Mutating a nanobody against a DUF4402 domain-containing protein

The starting design was a 116-residue nanobody (VHH) modelled against a DUF4402 domain-containing protein from an unclassified Roseateles.

Target sequence: MSPSSWPSTEARRRRIFRLAFPLFLLLAFSPSGGQSISSSINMSFGSFSAGGGGTISLTAGGARTKTGGVLLTSQGALPAAAQFTLSGTPSANVVISLPLDGTTQLDDGSGHFMALNSFVSSPGPVGTLSGGGTLMLSVGATLTVGNLQAPGSYSGFFTVTINYE

Starting design: EVQLVESGGGLVQAGGSLGLSCSASGLLFSYDLFGWYRQAPGKQREFVARIFNPGNTDYADTVKGRFTISRDNAKNTVYLQMNSLKPEDTAVYYCSSLNPQNNRYWGQGTLVTVSS

A model of the two together, with the target as the first chain:
């Protein structure tokens, strides 16, 4: 925080956001046995200032763009797409289902929220496990930042569902 | 019922160390995000540290390098090791969990007082 937005010195009230990492993938799969999915990298939008509000979009490759008055910073945490490792039937096709808009938000633990929408993945919407039975899945999304968004560290969960085709 | 119970708070001199524990029950410990927050008198509660599964951590700038969060999935317990304590660290420390449905739970808090 440098929240230290409480002290009387005005410099410590600067609105500098650090985005908390969305966490865990709930494993969901068709009943075939032998499948697993694990999170290897949590999604991060890096550091930014709310400015006049807007959005931050993160591609499945991890590239960050913005709209509106949001100010992206190069200091602090680095942005990253979420990465998951799938294990299952070698060479099988899987259908990748991402959260619908309006179902995911991040919270700072103090009653403030930012919506997370427009999820994208690579591969998607269908992927193919390797001959060794693995697949790397990368997931990005778009974060909505409010005008006057409270500074803090925001976190939350989103769900990726994997089914054999 | 989810229950989070903090322990380990107390009085310590500046420069000292203190370890906090948070026992969790009524939840699927391995999947939840855990964190520590603190509230000094007259101030709003602020983020201190959080720990993800499989173990990645995030810290407030004011505590980086001094505090370490950890988890023991076998004991359903989250820890906060606080070193090089300062009077500014005086606060009630709260354990928090966030489950995969994005429901957040809080413990009752444990008081840490750092005397100069």
């Amino acid at each position: 925080m440098s929240p230290s937005s409480w002290p009387s010195t005005e410099a410590r009230r600067r609105r500098i956001f650090r985005l908390a990492f969305p966490l865990f993938l709930l494993l969901a799969f068709s009943p075939s046995g032998g499948q697993s999915i694990s999170s290897s990298i949590n999604m991060s939008f890096g550091s930014f200032s709310a400015g006049g509000g807007g959005t931050i979009s993160l591609t499945a490759g991890g590239a960050r763009t913005k709209t509106g008055g949001v100010l992206l910073t190069s200091q602090g945490a680095l942005p990253a797409a979420a990465q998951f490792t799938l294990s299952g039937t070698p060479s099988a096709n899987v259908v990748i289902s991402l959260p619908l808009d309006g179902t995911t938000q991040l919270d700072d633990g103090s009653g403030h929220f930012m919506a997370l929408n427009s999820f994208v993945s690579s591969p998607g919407p269908v992927g193919t496990l390797s001959g060794g039975g693995t697949l790397m899945l990368s997931v990005g999304a778009t974060l909505t930042v409010g005008n006057l968004q409270a500074p803090g560290s925001y976190s939350g969960f989103f769900t990726v569902t994997i089914n054999y085709e | 019922e989810v229950q989070l119970v903090e322990s380990g708070g107390g009085l310590v001199q500046a420069g000292g160390s203190l370890g906090l524990s948070c026992s969790a029950s009524g939840l699927l410990f391995s999947y939840d995000l855990f964190g520590w927050y603190r509230q000094a008198p007259g101030k709003q509660r602020e983020f201190v540290a959080r720990i993800f599964n499989p173990g990645n951590t995030d810290y407030a700038d004011t505590v980086k390098g001094r505090f370490t969060i950890s988890r023991d999935n076998a004991k359903n317990t989250v820890y906060l090791q606080m070193n090089s304590l300062k009077p500014e660290d005086t606060a009630v420390y709260y354990c928090s969990s966030l489950n995969p449905q994005n429901n957040r739970y809080w413990g009752q808090g444990t008081l840490v007082t750092v005397s100069s």

All structures and binding effects were computed, so experiments might tell a different story. Residues were numbered sequentially along each chain, not by an antibody scheme.

The nanobody sat mainly on target loops. Its CDR1 residue Leu33 and CDR3 residues Leu98, Pro100 and Asn102 gathered around target Phe157. Binder Arg104 formed a salt bridge with target Asp107 and, with framework Tyr37 and Trp106, lay against target Gly109. Binder Phe47 and Arg50 met target Ser153. Target Arg18 paired with binder Asp58 and Asp61, though the like charge of binder Lys64 was close by.

Trial 1. Y31L+F52L was predicted to enhance affinity over the starting design. In CDR2, Phe52 had only grazed target Asn42, whereas Leu52 packed against target Phe157. Position 31 in CDR1 stayed at the fringe of that ring. The pose shifted, and binder Asn56 gained a hydrogen bond to Asn42. The smaller leucine may have fitted better beside Phe157, but neither mutation was tested alone. This variant became the working design.

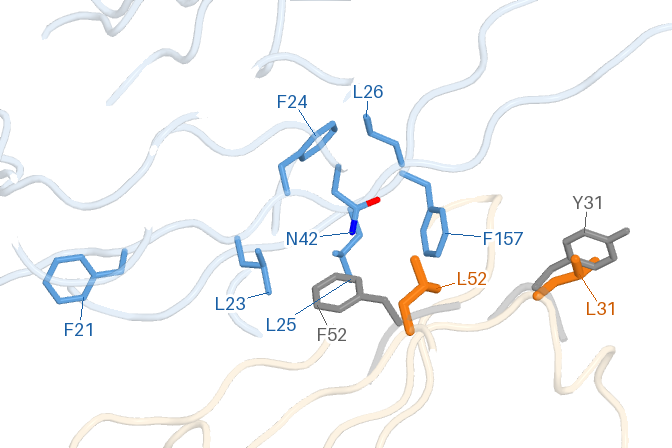
Y31L+F52L near target Leu25, Asn42 and Phe157, with old side chains in gray, new ones in orange and target residues in blue. Each close-up shows one of several predicted models, with close polar atoms joined by dashes; the description keeps to bonds found in a majority of the models.

Trial 2. For L52F+N99T, modelled binding was weaker than that of the working design. The restored Phe52 left target Phe157 for a glancing contact with target Asn42, while position 99 in CDR3 remained marginal. As the pose moved, binder Pro100 settled against Phe157 and binder Asn56 lost its hydrogen bond. This reversal suggested that leucine suited position 52, although N99T could have contributed. Neither mutation was kept.

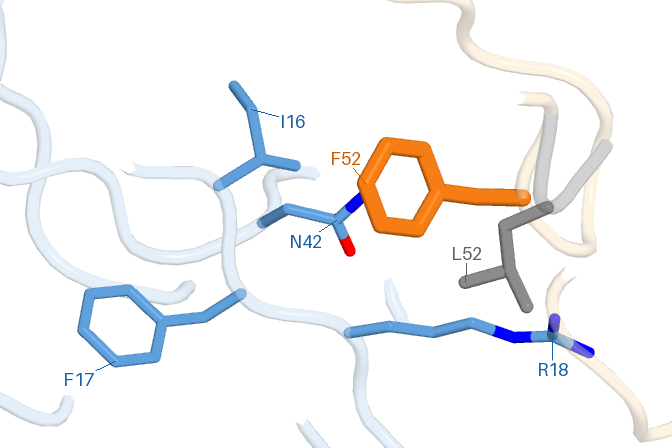
L52F near target Arg18 and Asn42, with the earlier binder laid onto the new pose.

Trial 3. Introduced into the binder, N102T severely compromised predicted affinity. Asn102 had rested against target Phe157 and hydrogen-bonded to its backbone; the variant could not be placed reliably. Threonine is shorter and branches near the main chain, so it may have failed to reach that backbone. Asn102 was retained.

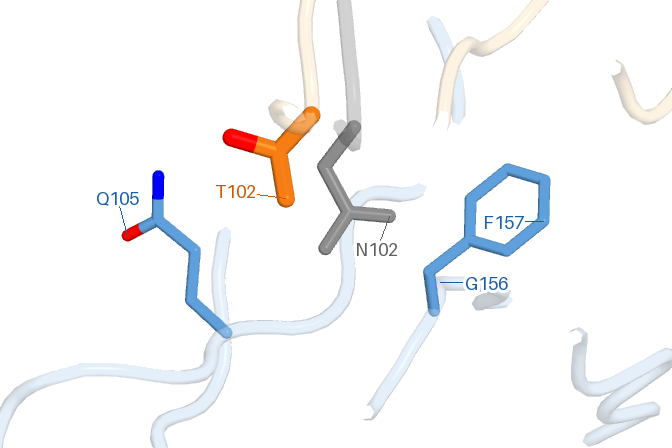
N102T beside target Gln105, Gly156 and Phe157.

Trial 4. Computed affinity following L33F+R104N turned out far lower, and the pair was dropped. Leu33 had leaned on target Phe157, and Arg104 had paired with target Asp107. No dependable pose emerged to show new contacts. Phenylalanine might have crowded Phe157, and a short, neutral asparagine could not supply a salt bridge, but the two effects were inseparable.

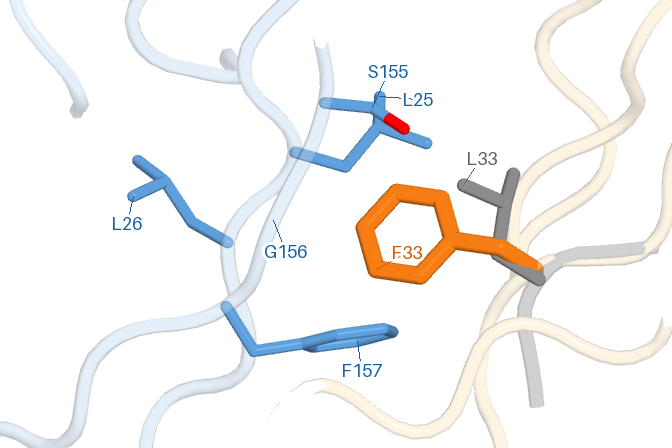
L33F near target Leu25, Ser155 and Phe157, with the variant laid onto the earlier pose.

Trial 5. Relative to the working design, L31I made the predicted interaction neither clearly stronger nor weaker. Leu31 had skimmed target Phe157, and Ile31 brushed both that ring and target Leu25. Moving a methyl branch apparently mattered little at the rim of the interface. Leu31 stayed.

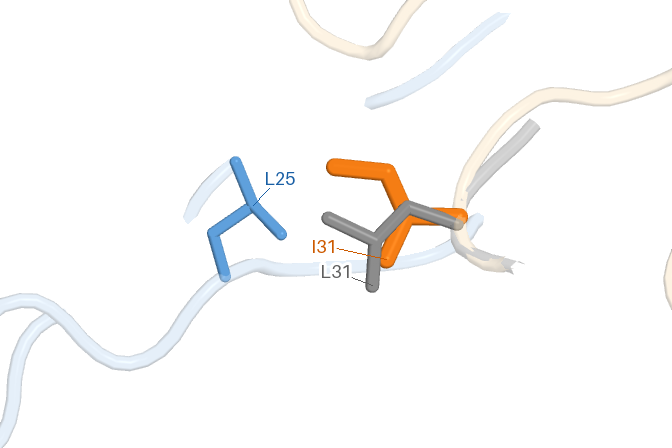
L31I beside target Leu25.

Trial 6. In the modelled complex, R50H+R104H was a strongly affinity-reducing change. In CDR2, Arg50 had hydrogen-bonded to the backbone and side chain of target Ser153, while Arg104 had engaged target Asp107 and Gly109. The variant's placement was uncertain. Histidine, shorter and mostly uncharged, plausibly lacked the reach or charge needed at one or both sites. The arginines were kept.

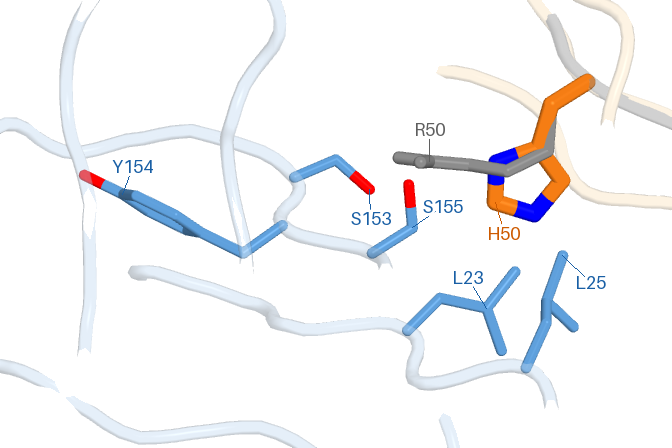
R50H near target Ser153, Tyr154 and Ser155, with the variant overlaid on the earlier pose.

Trial 7. The P100V+R104Q variant was predicted to bind far more weakly than the working design and was set aside. Pro100 had been only lightly in contact with target Phe157, whereas Arg104 had held the salt bridge to target Asp107. Without a trustworthy pose, the cause remained open: glutamine removed the charge, and valine may have loosened a loop that proline had restrained.

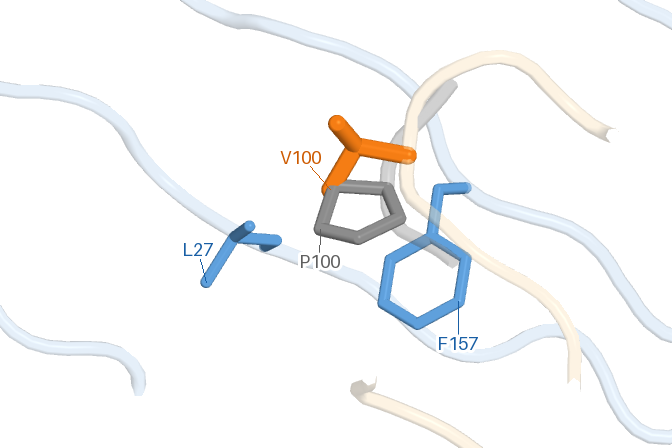
P100V near target Leu27 and Phe157, with the variant laid onto the earlier pose.

Trial 8. Introduced alone, R104H compromised the expected affinity. His104 still hydrogen-bonded to target Asp107, but the salt bridge and the packing against target Gly109 were gone. A polar contact thus seemed an incomplete substitute for arginine's charge and long side chain. Arg104 remained.

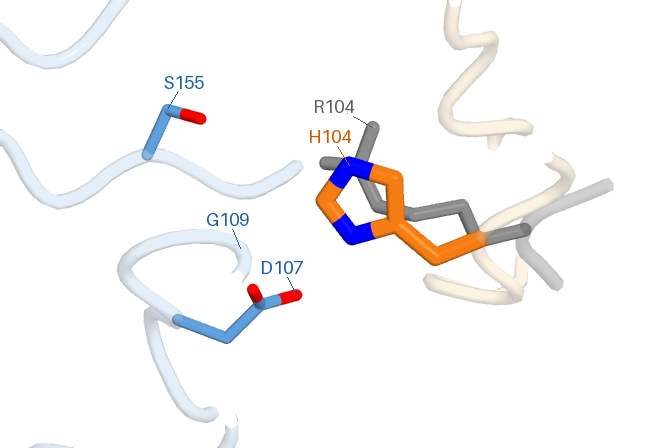
R104H beside target Asp107, Gly109 and Ser155.

Trial 9. Predicted affinity after P100S+R104L came out much lower, and neither mutation was adopted. No convincing arrangement of the complex was found. Leucine would have offered only hydrocarbon to target Asp107, where arginine had supplied an opposite charge. Serine replaced a proline at the edge of target Phe157 and may also have made CDR3 more flexible.

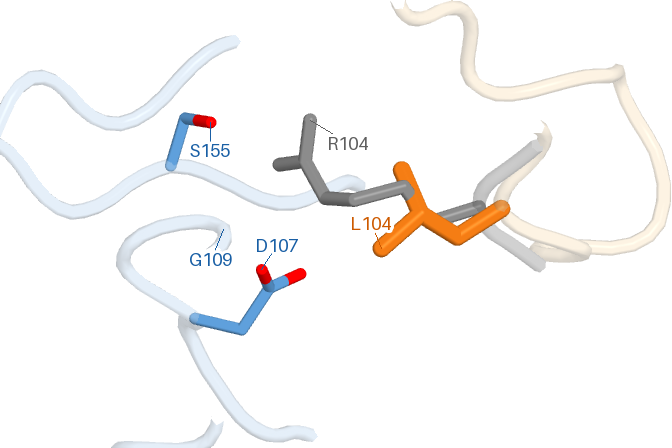
R104L near target Asp107, Gly109 and Ser155, with the variant overlaid on the earlier pose.

Trial 10. Compared with the working design, N102Y made the modelled interaction far weaker and was rejected. Tyrosine could in principle have stacked with target Phe157, yet it yielded no reliable pose. With both threonine and tyrosine faring badly, the position appeared to depend on asparagine's particular fit and its hydrogen bond to the Phe157 backbone.

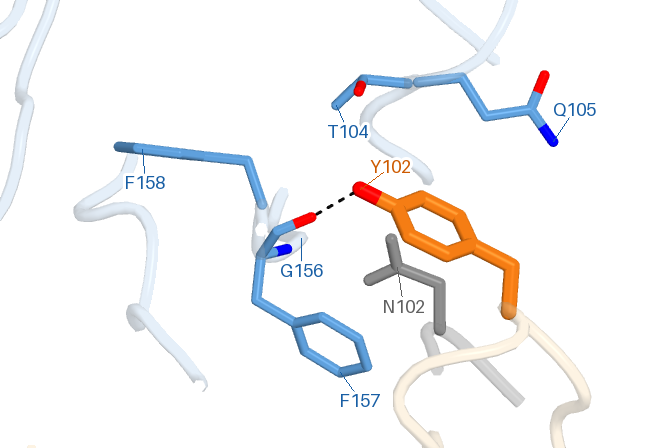
N102Y near target Gln105, Gly156, Phe157 and Phe158.

Trial 11. N102Y+R104N was computed to reduce affinity sharply. It replaced the side chains that had bonded to the target's Phe157 backbone and Asp107 carboxylate, and left the binder's position unresolved. Since N102Y alone had already caused a large loss, the result said little about R104N. The working design stood.

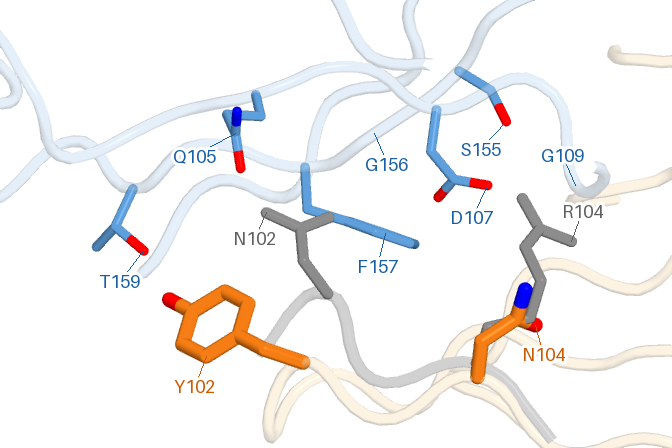
N102Y+R104N near target Asp107, Gly109 and Phe157, with the variant laid onto the earlier pose.

Trial 12. With P100M, predicted binding was about on par with that of the working design. Methionine, like proline, merely grazed target Phe157. Proline was therefore not indispensable, which pointed toward the loss of Arg104 in trials 7 and 9, although valine and serine were never tested alone. Pro100 was left in place.

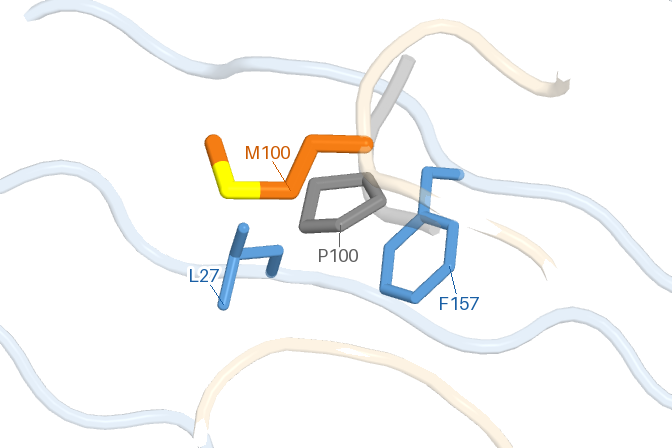
P100M beside target Leu27 and Phe157.

Trial 13. Introducing L98I+P100E greatly compromised modelled affinity, so the pair was discarded. Leu98 had packed against target Phe157, with Pro100 at the periphery, and the variant had no well-defined pose. Isoleucine's different branching might have spoiled the packing, or glutamate's charge might have been unwelcome beside a hydrophobic patch.

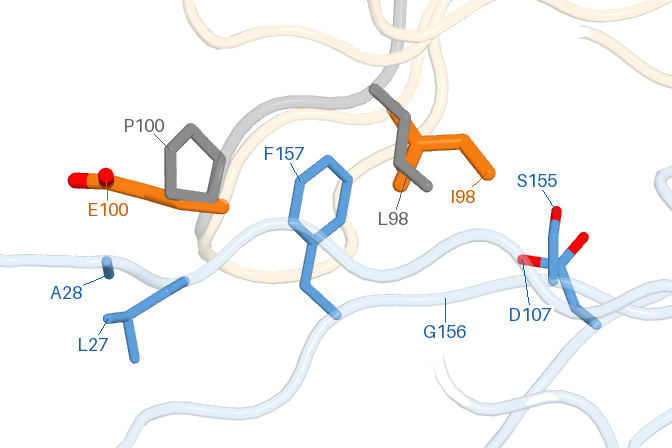
L98I+P100E near target Leu27, Asp107 and Phe157.

Trial 14. Expected affinity following L33Y+L98S turned out far lower. Both leucines had pressed against target Phe157, and the variant could not be positioned with confidence. A bulky tyrosine and a small, polar serine probably disrupted the nonpolar surface around that ring, though either could have dominated. The leucines were retained.

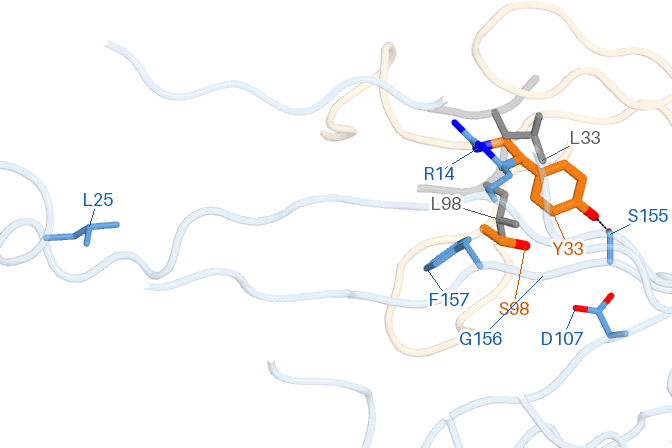
L33Y+L98S near target Leu25, Ser155 and Phe157.

Trial 15. Relative to the working design, N56D made the predicted interaction stronger. In CDR2, Asp56 kept the hydrogen bond that Asn56 had made to target Asn42. The pose shifted, and binder Arg50 lost its bond to the backbone of target Ser153. A carboxylate may have been the better acceptor for the Asn42 amide, but the contacts alone did not account for the gain. N56D was carried forward.

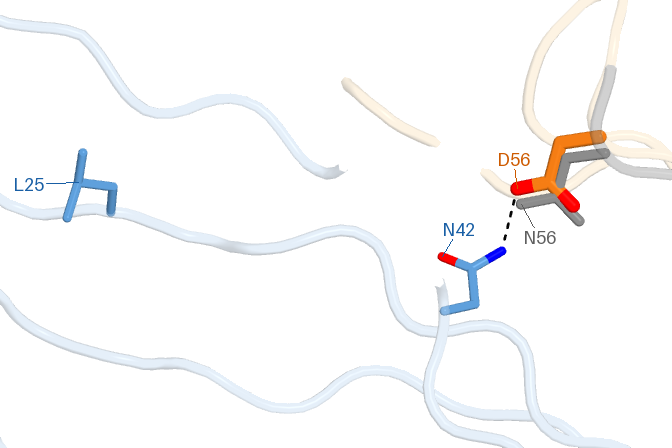
N56D beside target Leu25 and Asn42.

Trial 16. For the binder in complex with the target, D32M+F34M was predicted to enhance affinity. Asp32 had brushed target Phe157, while Phe34 and both new CDR1 methionines made no persistent contact with the target. Elsewhere, binder Arg50 gained packing against target Ser155. The benefit was presumably indirect, perhaps through a resettling of CDR1 around Leu33, and could not be assigned to either mutation. Both joined the working design.

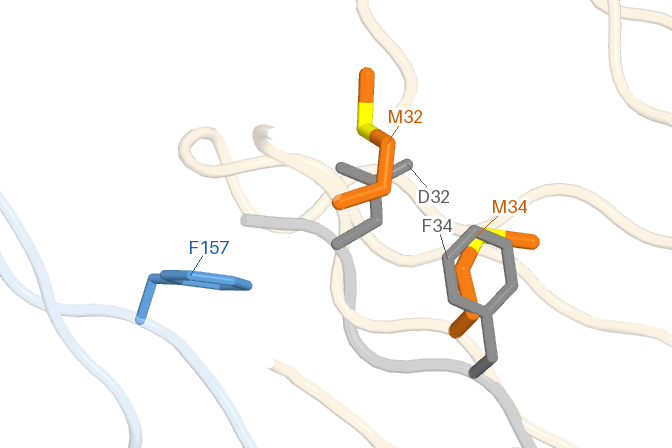
D32M+F34M shown with target Phe157.

The best design overall carried Y31L+D32M+F34M+F52L+N56D. It was predicted to bind far better than the starting design, with moderate confidence in its interface.

Final design: EVQLVESGGGLVQAGGSLGLSCSASGLLFSLMLMGWYRQAPGKQREFVARILNPGDTDYADTVKGRFTISRDNAKNTVYLQMNSLKPEDTAVYYCSSLNPQNNRYWGQGTLVTVSS

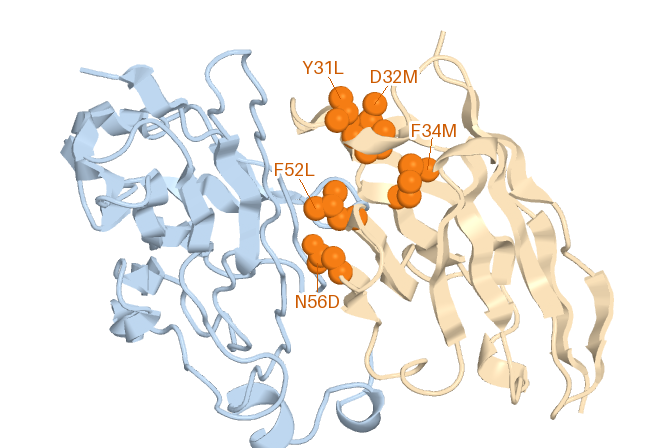
The whole final complex, with the target in pale blue, the binder in pale orange and side chains that differ from the start as orange spheres.

Taken together, the predictions favored a binder that surrounded target Phe157 with leucines at positions 33, 52 and 98 and reached its backbone with Asn102. They also favored a long, positive Arg104 facing target Asp107, and aspartate over asparagine at position 56 facing target Asn42. Single mutations supported the choices at 56, 102 and 104, whereas the case for the leucines, and for Arg50 at target Ser153 and Ser155, rested on paired changes. The framework added untested contacts: Tyr37 and Trp106 with target Gly109, Phe47 with target Ser153, Asp61 with target Arg18, and the Arg45 backbone with target Ser110. Peripheral binder positions 31 and 100 tolerated the hydrophobic swaps tried singly, and methionines at 32 and 34 helped as a pair. The models argued against removing the charge at 104, putting threonine or tyrosine at 102, and exchanging the leucines packed around Phe157 for aromatic, differently branched or small polar side chains.